Client: How does a small helical protein hold on to a surface where lysines and glutamates are mixed with leucines, a methionine and loop backbone? The target is the tRNA-binding domain of the phenylalanine--tRNA ligase beta subunit from Prochlorococcus marinus.

Its sequence is: SEQAKNVVIGFVEEITPHPNAEKLKVCSVDVGLPKKLSIVCGAPNVKAGFHVLVAKVGAYLSSKSLKIKLSNLRGVESEGMICSLEELGIESSNEGIEILEENEANIPPIGSNAV

My starting minibinder, of 80 residues, is: NEITEEDLEKALEVFELIKEAMENGDDEKYEKMSKAVKKGIKEMGKSHFENAVIKAGKKYYGIEDDDDVQLLLTILRTVQ

Backbone model:
């Protein structure tokens, strides 16, 4: 499905403050492509050096009836969305984004399908 | 779980606070929004509450652009 195809394992390489929104971060995320994705994230638990679940442009999040597009979030482009398990329809509730090192014994390769 | 009219009324109030906080940037308005979001999550559960807020925005403010929904979810995550 579109969700399964465009949701992948990513690695957060760098986080910088969002220039226009104190609570947002701009994340440089390696998804297995030559170019890192720039993704705006509001999750309090986002941290550099960790693996996450990334919905790339084109992903469809059925739990939110939301197709992920290249977006402009408070003046900064965002090339995807870093997701929680709830947003991917895997669990009914959890806090913040999924950080794989906290919950997984084995982390799949960067860029592999997450669902 | 279906989103009831009561859910939509509560969610609409929160949606309006989110809009105001985003437009103004005032710490007072952000704190007011944050308290309302936390209360909504406690009463309805996170997933149901977020879906109710999205639905309220679509129904009463005509948000149809996935960019607006993506922004809304991004802002809602700042509150935990």
């Amino acid at each position: 499905s579109e969700q399964a195809k465009n949701v992948v394992i990513g690695f957060v390489e760098e986080i910088t403050p969002h220039p226009n929104a104190e609570k947002l971060k701009v994340c440089s995320v390696d998804v297995g492509l030559p170019k890192k994705l720039s993704i705006v994230c509001g999750a309090p638990n986002v941290k550099a050096g960790f693996h996450v679940l990334v919905a790339k442009v084109g992903a469809y999040l059925s739990s939110k009836s939301l197709k992920i597009k290249l977006s402009n979030l408070r003046g900064v482009e965002s090339e995807g969305m870093i997701c929680s398990l709830e947003e991917l329809g895997i669990e009914s509730s959890n806090e913040g984004i999924e950080i794989l090192e906290e919950n997984e014994a084995n982390i799949p390769p960067i860029g592999s399908n997450a669902v | 779980n279906e989103i009831t009219e009561e859910d939509l009324e509560k969610a609409l109030e929160v949606f309006e606070l989110i809009k105001e906080a985003m437009e103004n940037g005032d710490d007072e308005k952000y704190e007011k929004m944050s308290k309302a979001v936390k209360k909504g999550i406690k009463e309805m559960g996170k997933s149901h509450f977020e879906n109710a807020v999205i639905k309220a925005g679509k129904k009463y403010y005509g948000i149809e652009d996935d960019d607006d929904v993506q922004l809304l979810l991004t802002i809602l995550r700042t509150v935990q």

Consultant: It has to cover nonpolar surface while finding partners for the polar groups it takes out of water. Every structure and effect on binding discussed here comes from computation rather than measurement.

Client: What does Ile41→Arg do, in the binder's second helix?

Consultant: It is predicted to be neutral. Neither side chain makes lasting contact with the target. Binder Gln70 shifts its contacts without any net gain, so the starting design remains the running best.

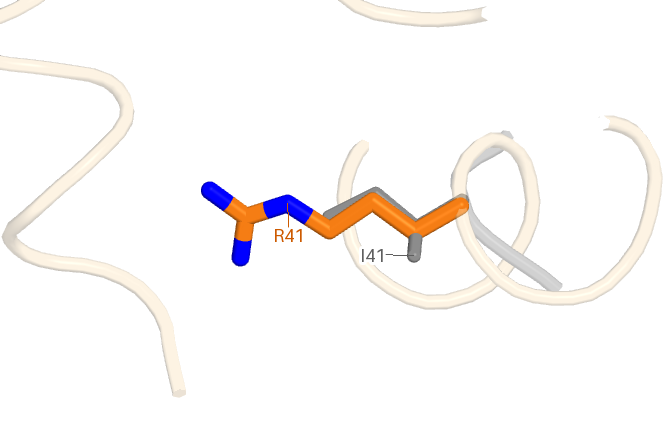
Ile41→Arg, with the old side chain gray and the new one orange; target residues, blue in close-ups, are too distant to be drawn here. In every panel, a dashed line is a polar contact in that particular model; the text counts only contacts that most of the models share.

Client: And Asp65→Ile, in the loop before the fourth helix?

Consultant: Predicted binding is about unchanged. The aspartate only grazes target Lys69. The variant cannot be placed reliably on the target, so what isoleucine does there is uncertain, and it is not kept.

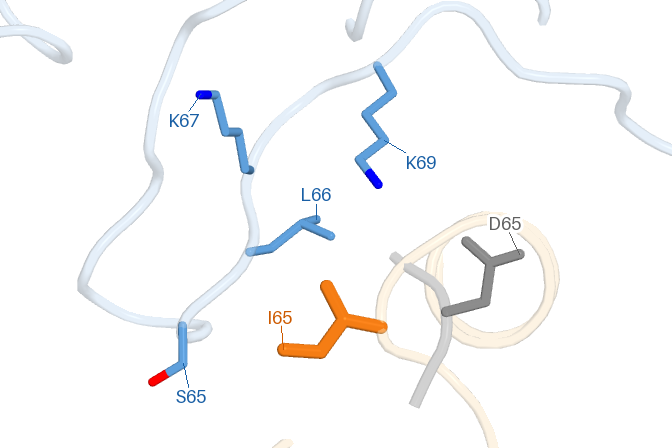
Asp65→Ile, laid onto the earlier design's pose, with target Ser65, Leu66, Lys67 and Lys69.

Client: What about Gln80→Ala, at the binder's C-terminus?

Consultant: That is predicted to be harmless, with no gain. Glutamine rests against target Pro44, whereas alanine just brushes target Pro44 and Gly96. Binder Lys46 also loses its hydrogen bond to the backbone of target Asn94. Neither lost interaction seems essential, but the running best stays.

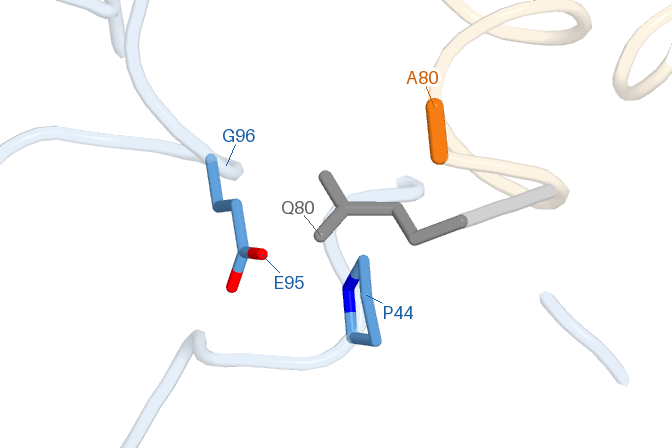
Gln80→Ala beside target Pro44, Glu95 and Gly96.

Client: And Gln80→Met at the same position?

Consultant: The predicted effect is again neutral. Despite its length, methionine makes only glancing contact with target Pro44. Binder Lys46 trades its bond to target Asn94 for a salt bridge with target Glu86, with no overall advantage. Glutamine stays.

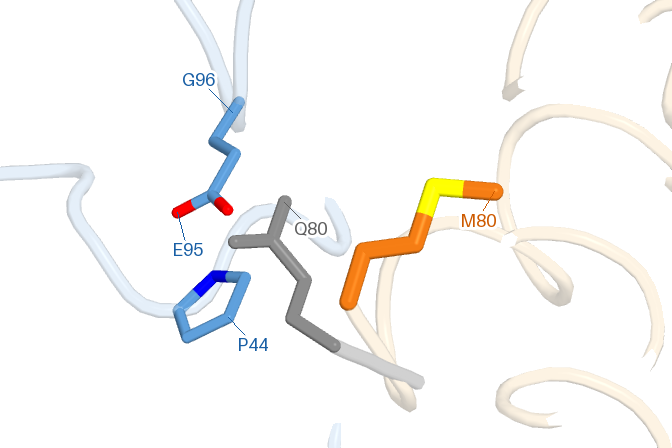
Gln80→Met with target Pro44, Glu95 and Gly96.

Client: How does Leu71→Trp fare, in the fourth helix?

Consultant: It leaves predicted binding essentially unchanged. Both residues lie against target Leu73, so the larger ring finds no new partner. Nearby contacts are gained and lost, and the mutation is set aside.

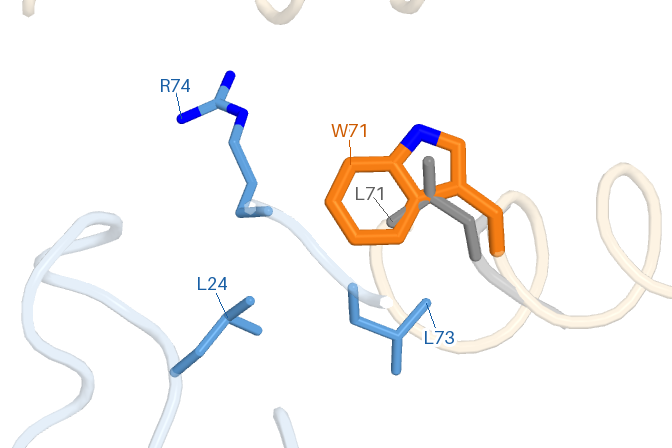
Leu71→Trp near target Leu24, Leu73 and Arg74.

Client: What about Thr74→Val, a turn further along?

Consultant: This variant is predicted to be neutral. Valine has nearly the shape of threonine, with a methyl replacing the hydroxyl, and sits against target Leu24 in the same way. The hydroxyl appears dispensable, though threonine is retained.

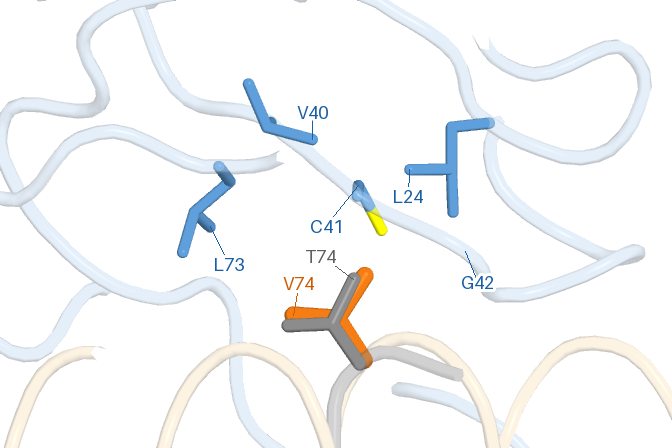
Thr74→Val with target Leu24, Val40, Cys41 and Gly42.

Client: And Val69→Ile, on the same helix?

Consultant: It is predicted to be harmless but no help. Either side chain touches target Leu66, and the extra carbon reaches nothing new. The starting design is still the running best.

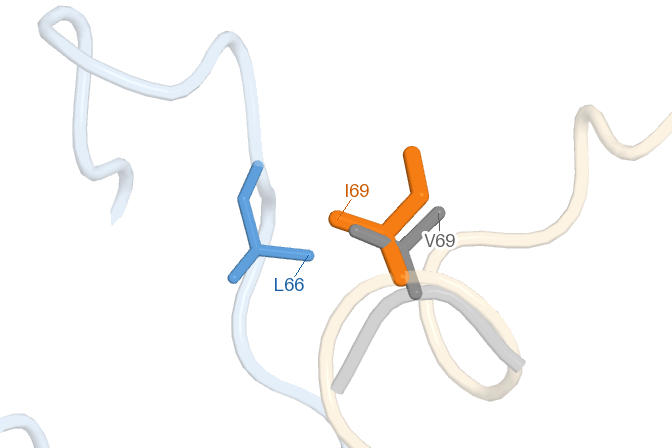
Val69→Ile next to target Leu66.

Client: What happens with Glu50→Tyr, in the third helix?

Consultant: Predicted binding is about unchanged. The glutamate forms a salt bridge with target Lys64 but also lies near the like charges of target Glu86 and Glu87. Tyrosine makes no persistent contact. Losing the attraction and the repulsion together may cancel out, and the mutation is not carried forward.

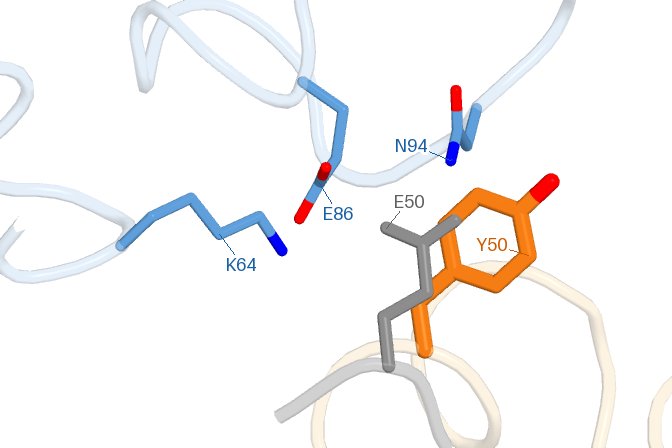
Glu50→Tyr with target Lys64, Glu86 and Asn94.

Client: And Gln70→His, in the fourth helix?

Consultant: The predicted effect is strongly positive. Glutamine hydrogen-bonds to target Ser71 and the backbone of target Gly80, while histidine settles against target Leu66, Leu73 and Met81. A flat ring probably covers this nonpolar patch better than a flexible amide does. Binder Asp67 takes over the bond to target Ser71, binder Asn51 bonds to the backbone of target Ser63, and binder Leu71 meets target Arg74. This variant becomes the running best.

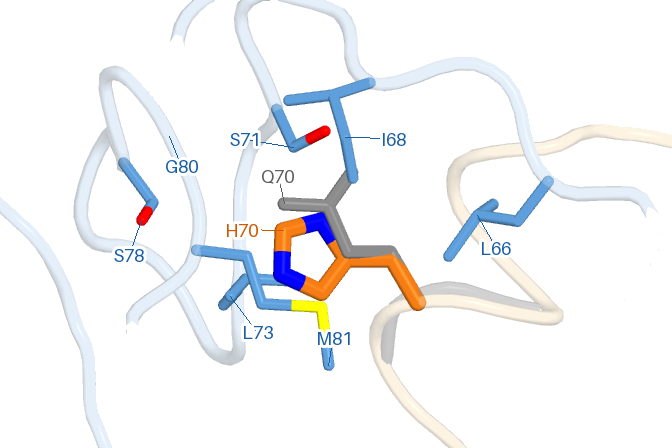
Gln70→His among target Leu66, Ser71, Leu73, Gly80 and Met81.

Client: With His70 in place, what does Thr74→Ile do?

Consultant: It is predicted to be very harmful. Isoleucine keeps the contact with target Leu24 and adds target Cys41, but binder Asn51 loses its new bond and binder Asp66 leaves target Lys69. Valine was tolerated, albeit before His70, so bulk is a likelier cause than the missing hydroxyl. Threonine stays.

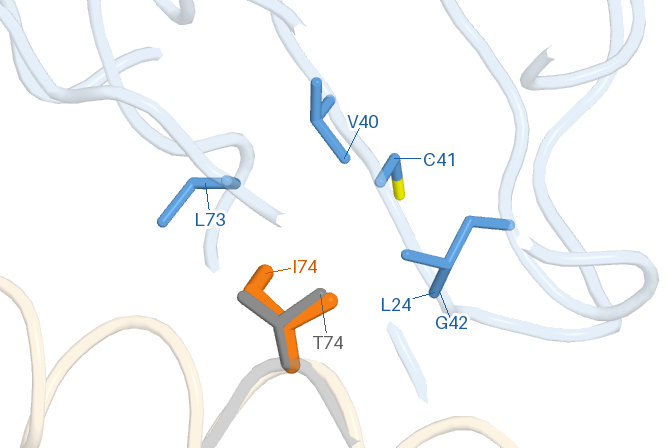
Thr74→Ile with target Leu24, Val40, Cys41 and Gly42.

Client: What about the binder's neighbouring position, with Leu73→Asp?

Consultant: Predicted binding is reduced. Leucine lies against target Lys64. Aspartate forms a salt bridge with that lysine, but also presses against the negative charge of target Glu87. Repulsion and the cost of stripping water from a carboxylate plausibly outweigh the new pairing, so leucine is kept.

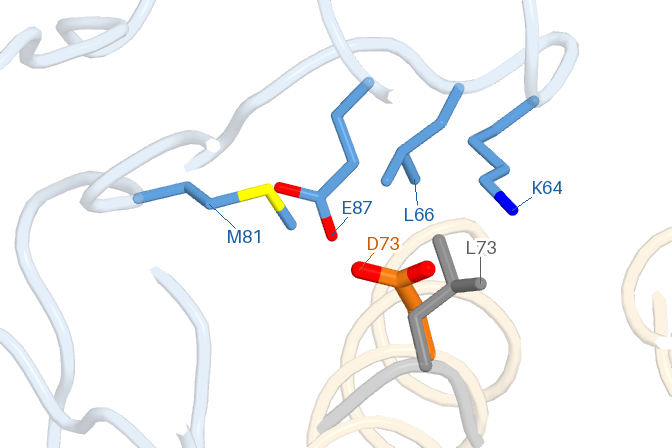
Leu73→Asp with target Lys64, Leu66, Met81 and Glu87.

Client: And Gln80→Phe, back at the C-terminus?

Consultant: The predicted effect is negative, and the variant is dropped. Phenylalanine keeps the contact with target Pro44 and adds target Glu95, which does not obviously explain the loss. Since alanine and methionine were neutral in the starting design, a rigid ring beside that glutamate may be the difficulty.

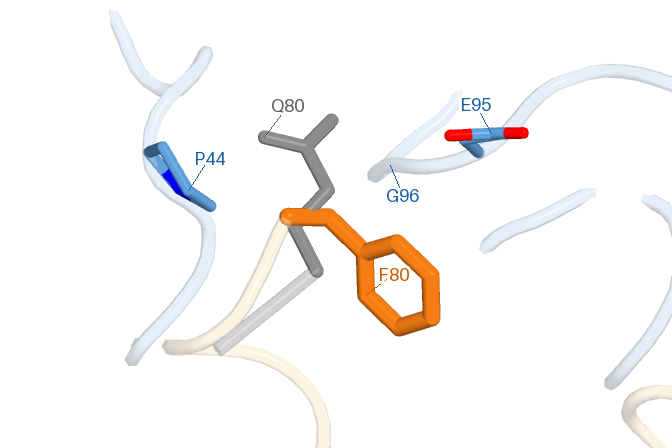
Gln80→Phe beside target Pro44, Glu95 and Gly96.

Client: How about Asp66→Val, at the start of the fourth helix?

Consultant: That is predicted to be highly deleterious. Aspartate touches target Leu66, Lys67 and Lys69, and hydrogen-bonds to the backbone of Lys67. Valine still meets Leu66 and Lys69 but loses Lys67, bond included. This lysine-rich stretch seems to want a negatively charged hydrogen-bond acceptor, and aspartate remains.

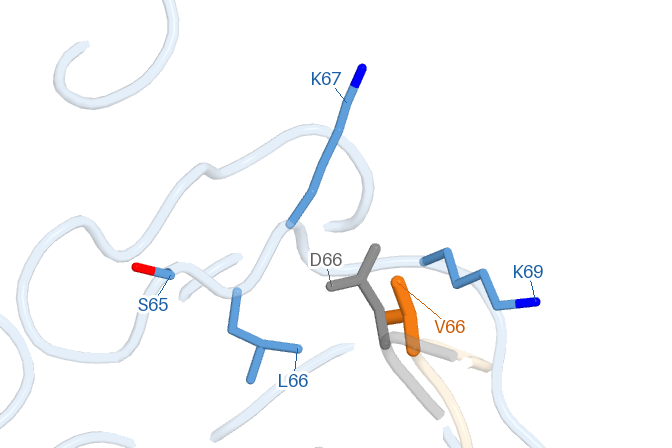
Asp66→Val with target Ser65, Leu66, Lys67 and Lys69.

Client: What does Arg77→Tyr do, near the other end of that helix?

Consultant: It is predicted to be harmful. Arginine lies over target Gly42 and Ala43, bonds to the backbone of target Ile82 and forms a salt bridge with target Glu87. Tyrosine also reaches target Gly96 and Ile97 and hydrogen-bonds to target Ser84 and Glu87, but gives up the salt bridge and the Ile82 bond. Binder His70 loses target Leu66 as well, suggesting that the ring disturbs how the helix sits. The running best is unaltered.

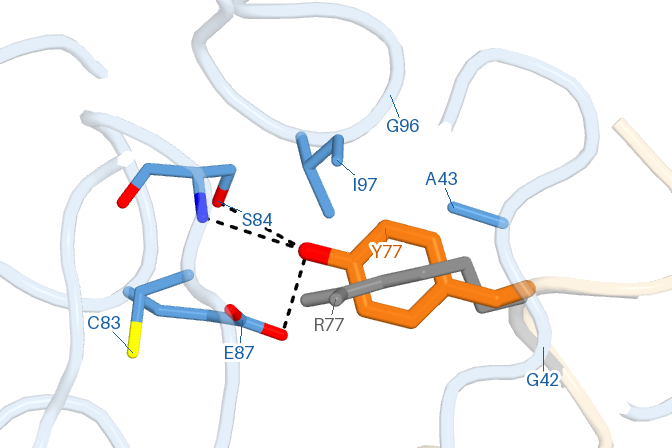
Arg77→Tyr among target Gly42, Ala43, Ser84, Glu87, Gly96 and Ile97.

Client: And Thr78→Ser, right beside it?

Consultant: Here predicted binding is reduced. Threonine contacts target Lys23 and Gly42. Serine keeps Gly42 and gains a hydrogen bond between their backbones, but loses Lys23. Threonine's methyl probably supplies packing that the bond cannot replace, so the mutation is discarded.

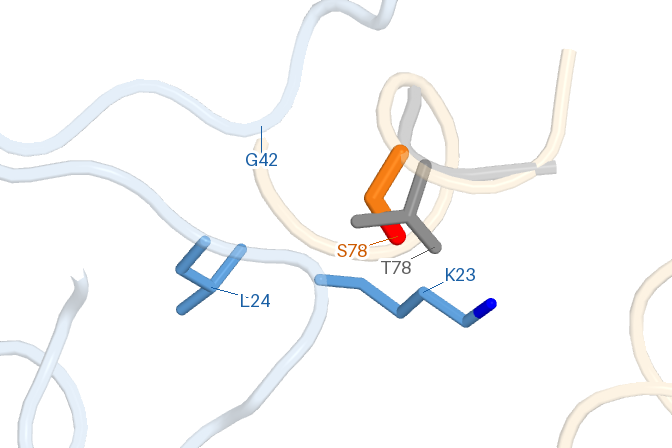
Thr78→Ser with target Lys23, Leu24 and Gly42.

Client: What about Arg77→Gln?

Consultant: Predicted binding is greatly improved. Glutamine keeps arginine's contacts with target Gly42 and Ala43 and its bond to the backbone of target Ile82. It adds a bond to the Gly42 backbone, and a hydrogen bond replaces the salt bridge with target Glu87. A compact amide, able both to donate and to accept, seems to suit these backbone groups better than arginine or tyrosine. Binder Lys46 and Ile54 also gain contacts with target Asn94 and Lys64, respectively. This is the new running best.

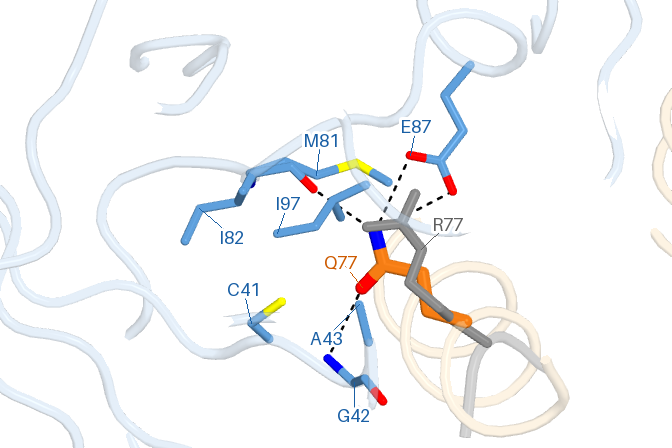
Arg77→Gln among target Gly42, Ala43, Ile82 and Glu87.

Client: And Gly25→Asp, in the loop after the first helix?

Consultant: It is predicted to be neutral. Glycine has no stable contact, and aspartate brings a like charge near target Glu22 at no evident cost, perhaps because water screens it. The mutation is not kept.

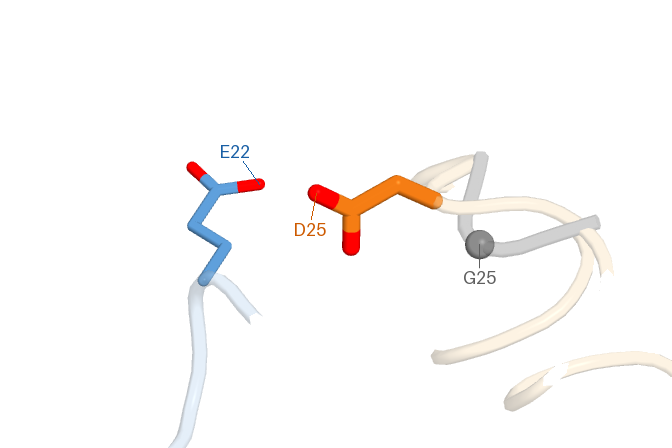
Gly25→Asp near target Glu22.

Client: Which design is best overall?

Consultant: The one carrying Gln70→His + Arg77→Gln. Its predicted binding is greatly improved over the start, and its interface is modelled with confidence.

Its sequence is: NEITEEDLEKALEVFELIKEAMENGDDEKYEKMSKAVKKGIKEMGKSHFENAVIKAGKKYYGIEDDDDVHLLLTILQTVQ

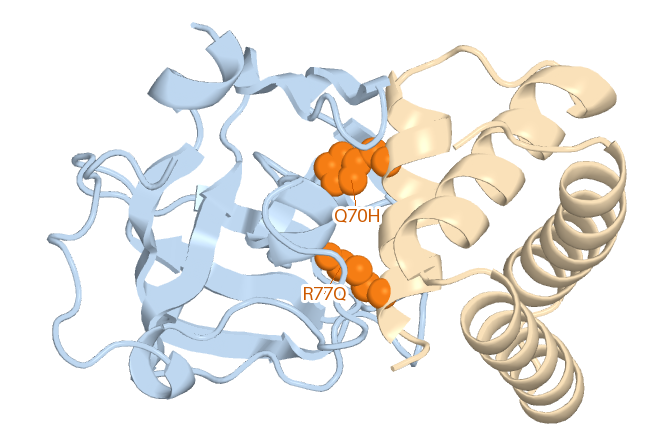
The final complex, with the target pale blue, the binder pale orange and the side chains from Gln70→His + Arg77→Gln as orange spheres.

Client: So what does this target want from a binder?

Consultant: The predictions favor an interface carried by the binder's fourth helix. At position 70 they favor a histidine ring against target Leu66, Leu73 and Met81. At 77 they favor a glutamine amide bonding to target Glu87 and the backbone of target Gly42 and Ile82. In support, they prefer binder Asp66 for the backbone of target Lys67, a nonpolar binder Leu73 against target Lys64 and Met81, and small branched side chains such as threonine at binder positions 74 and 78.

They disfavor valine at binder position 66, a negative charge at 73, extra bulk at 74, trimming 78 to serine, and large aromatic rings at 77 or 80. The mutations tried at binder positions 25, 41, 50, 65, 69 and 71 make little predicted difference. A new salt bridge or added contacts can accompany weaker predicted binding, so each side chain has to be judged by its fit, the charges around it and the backbone hydrogen bonds it preserves.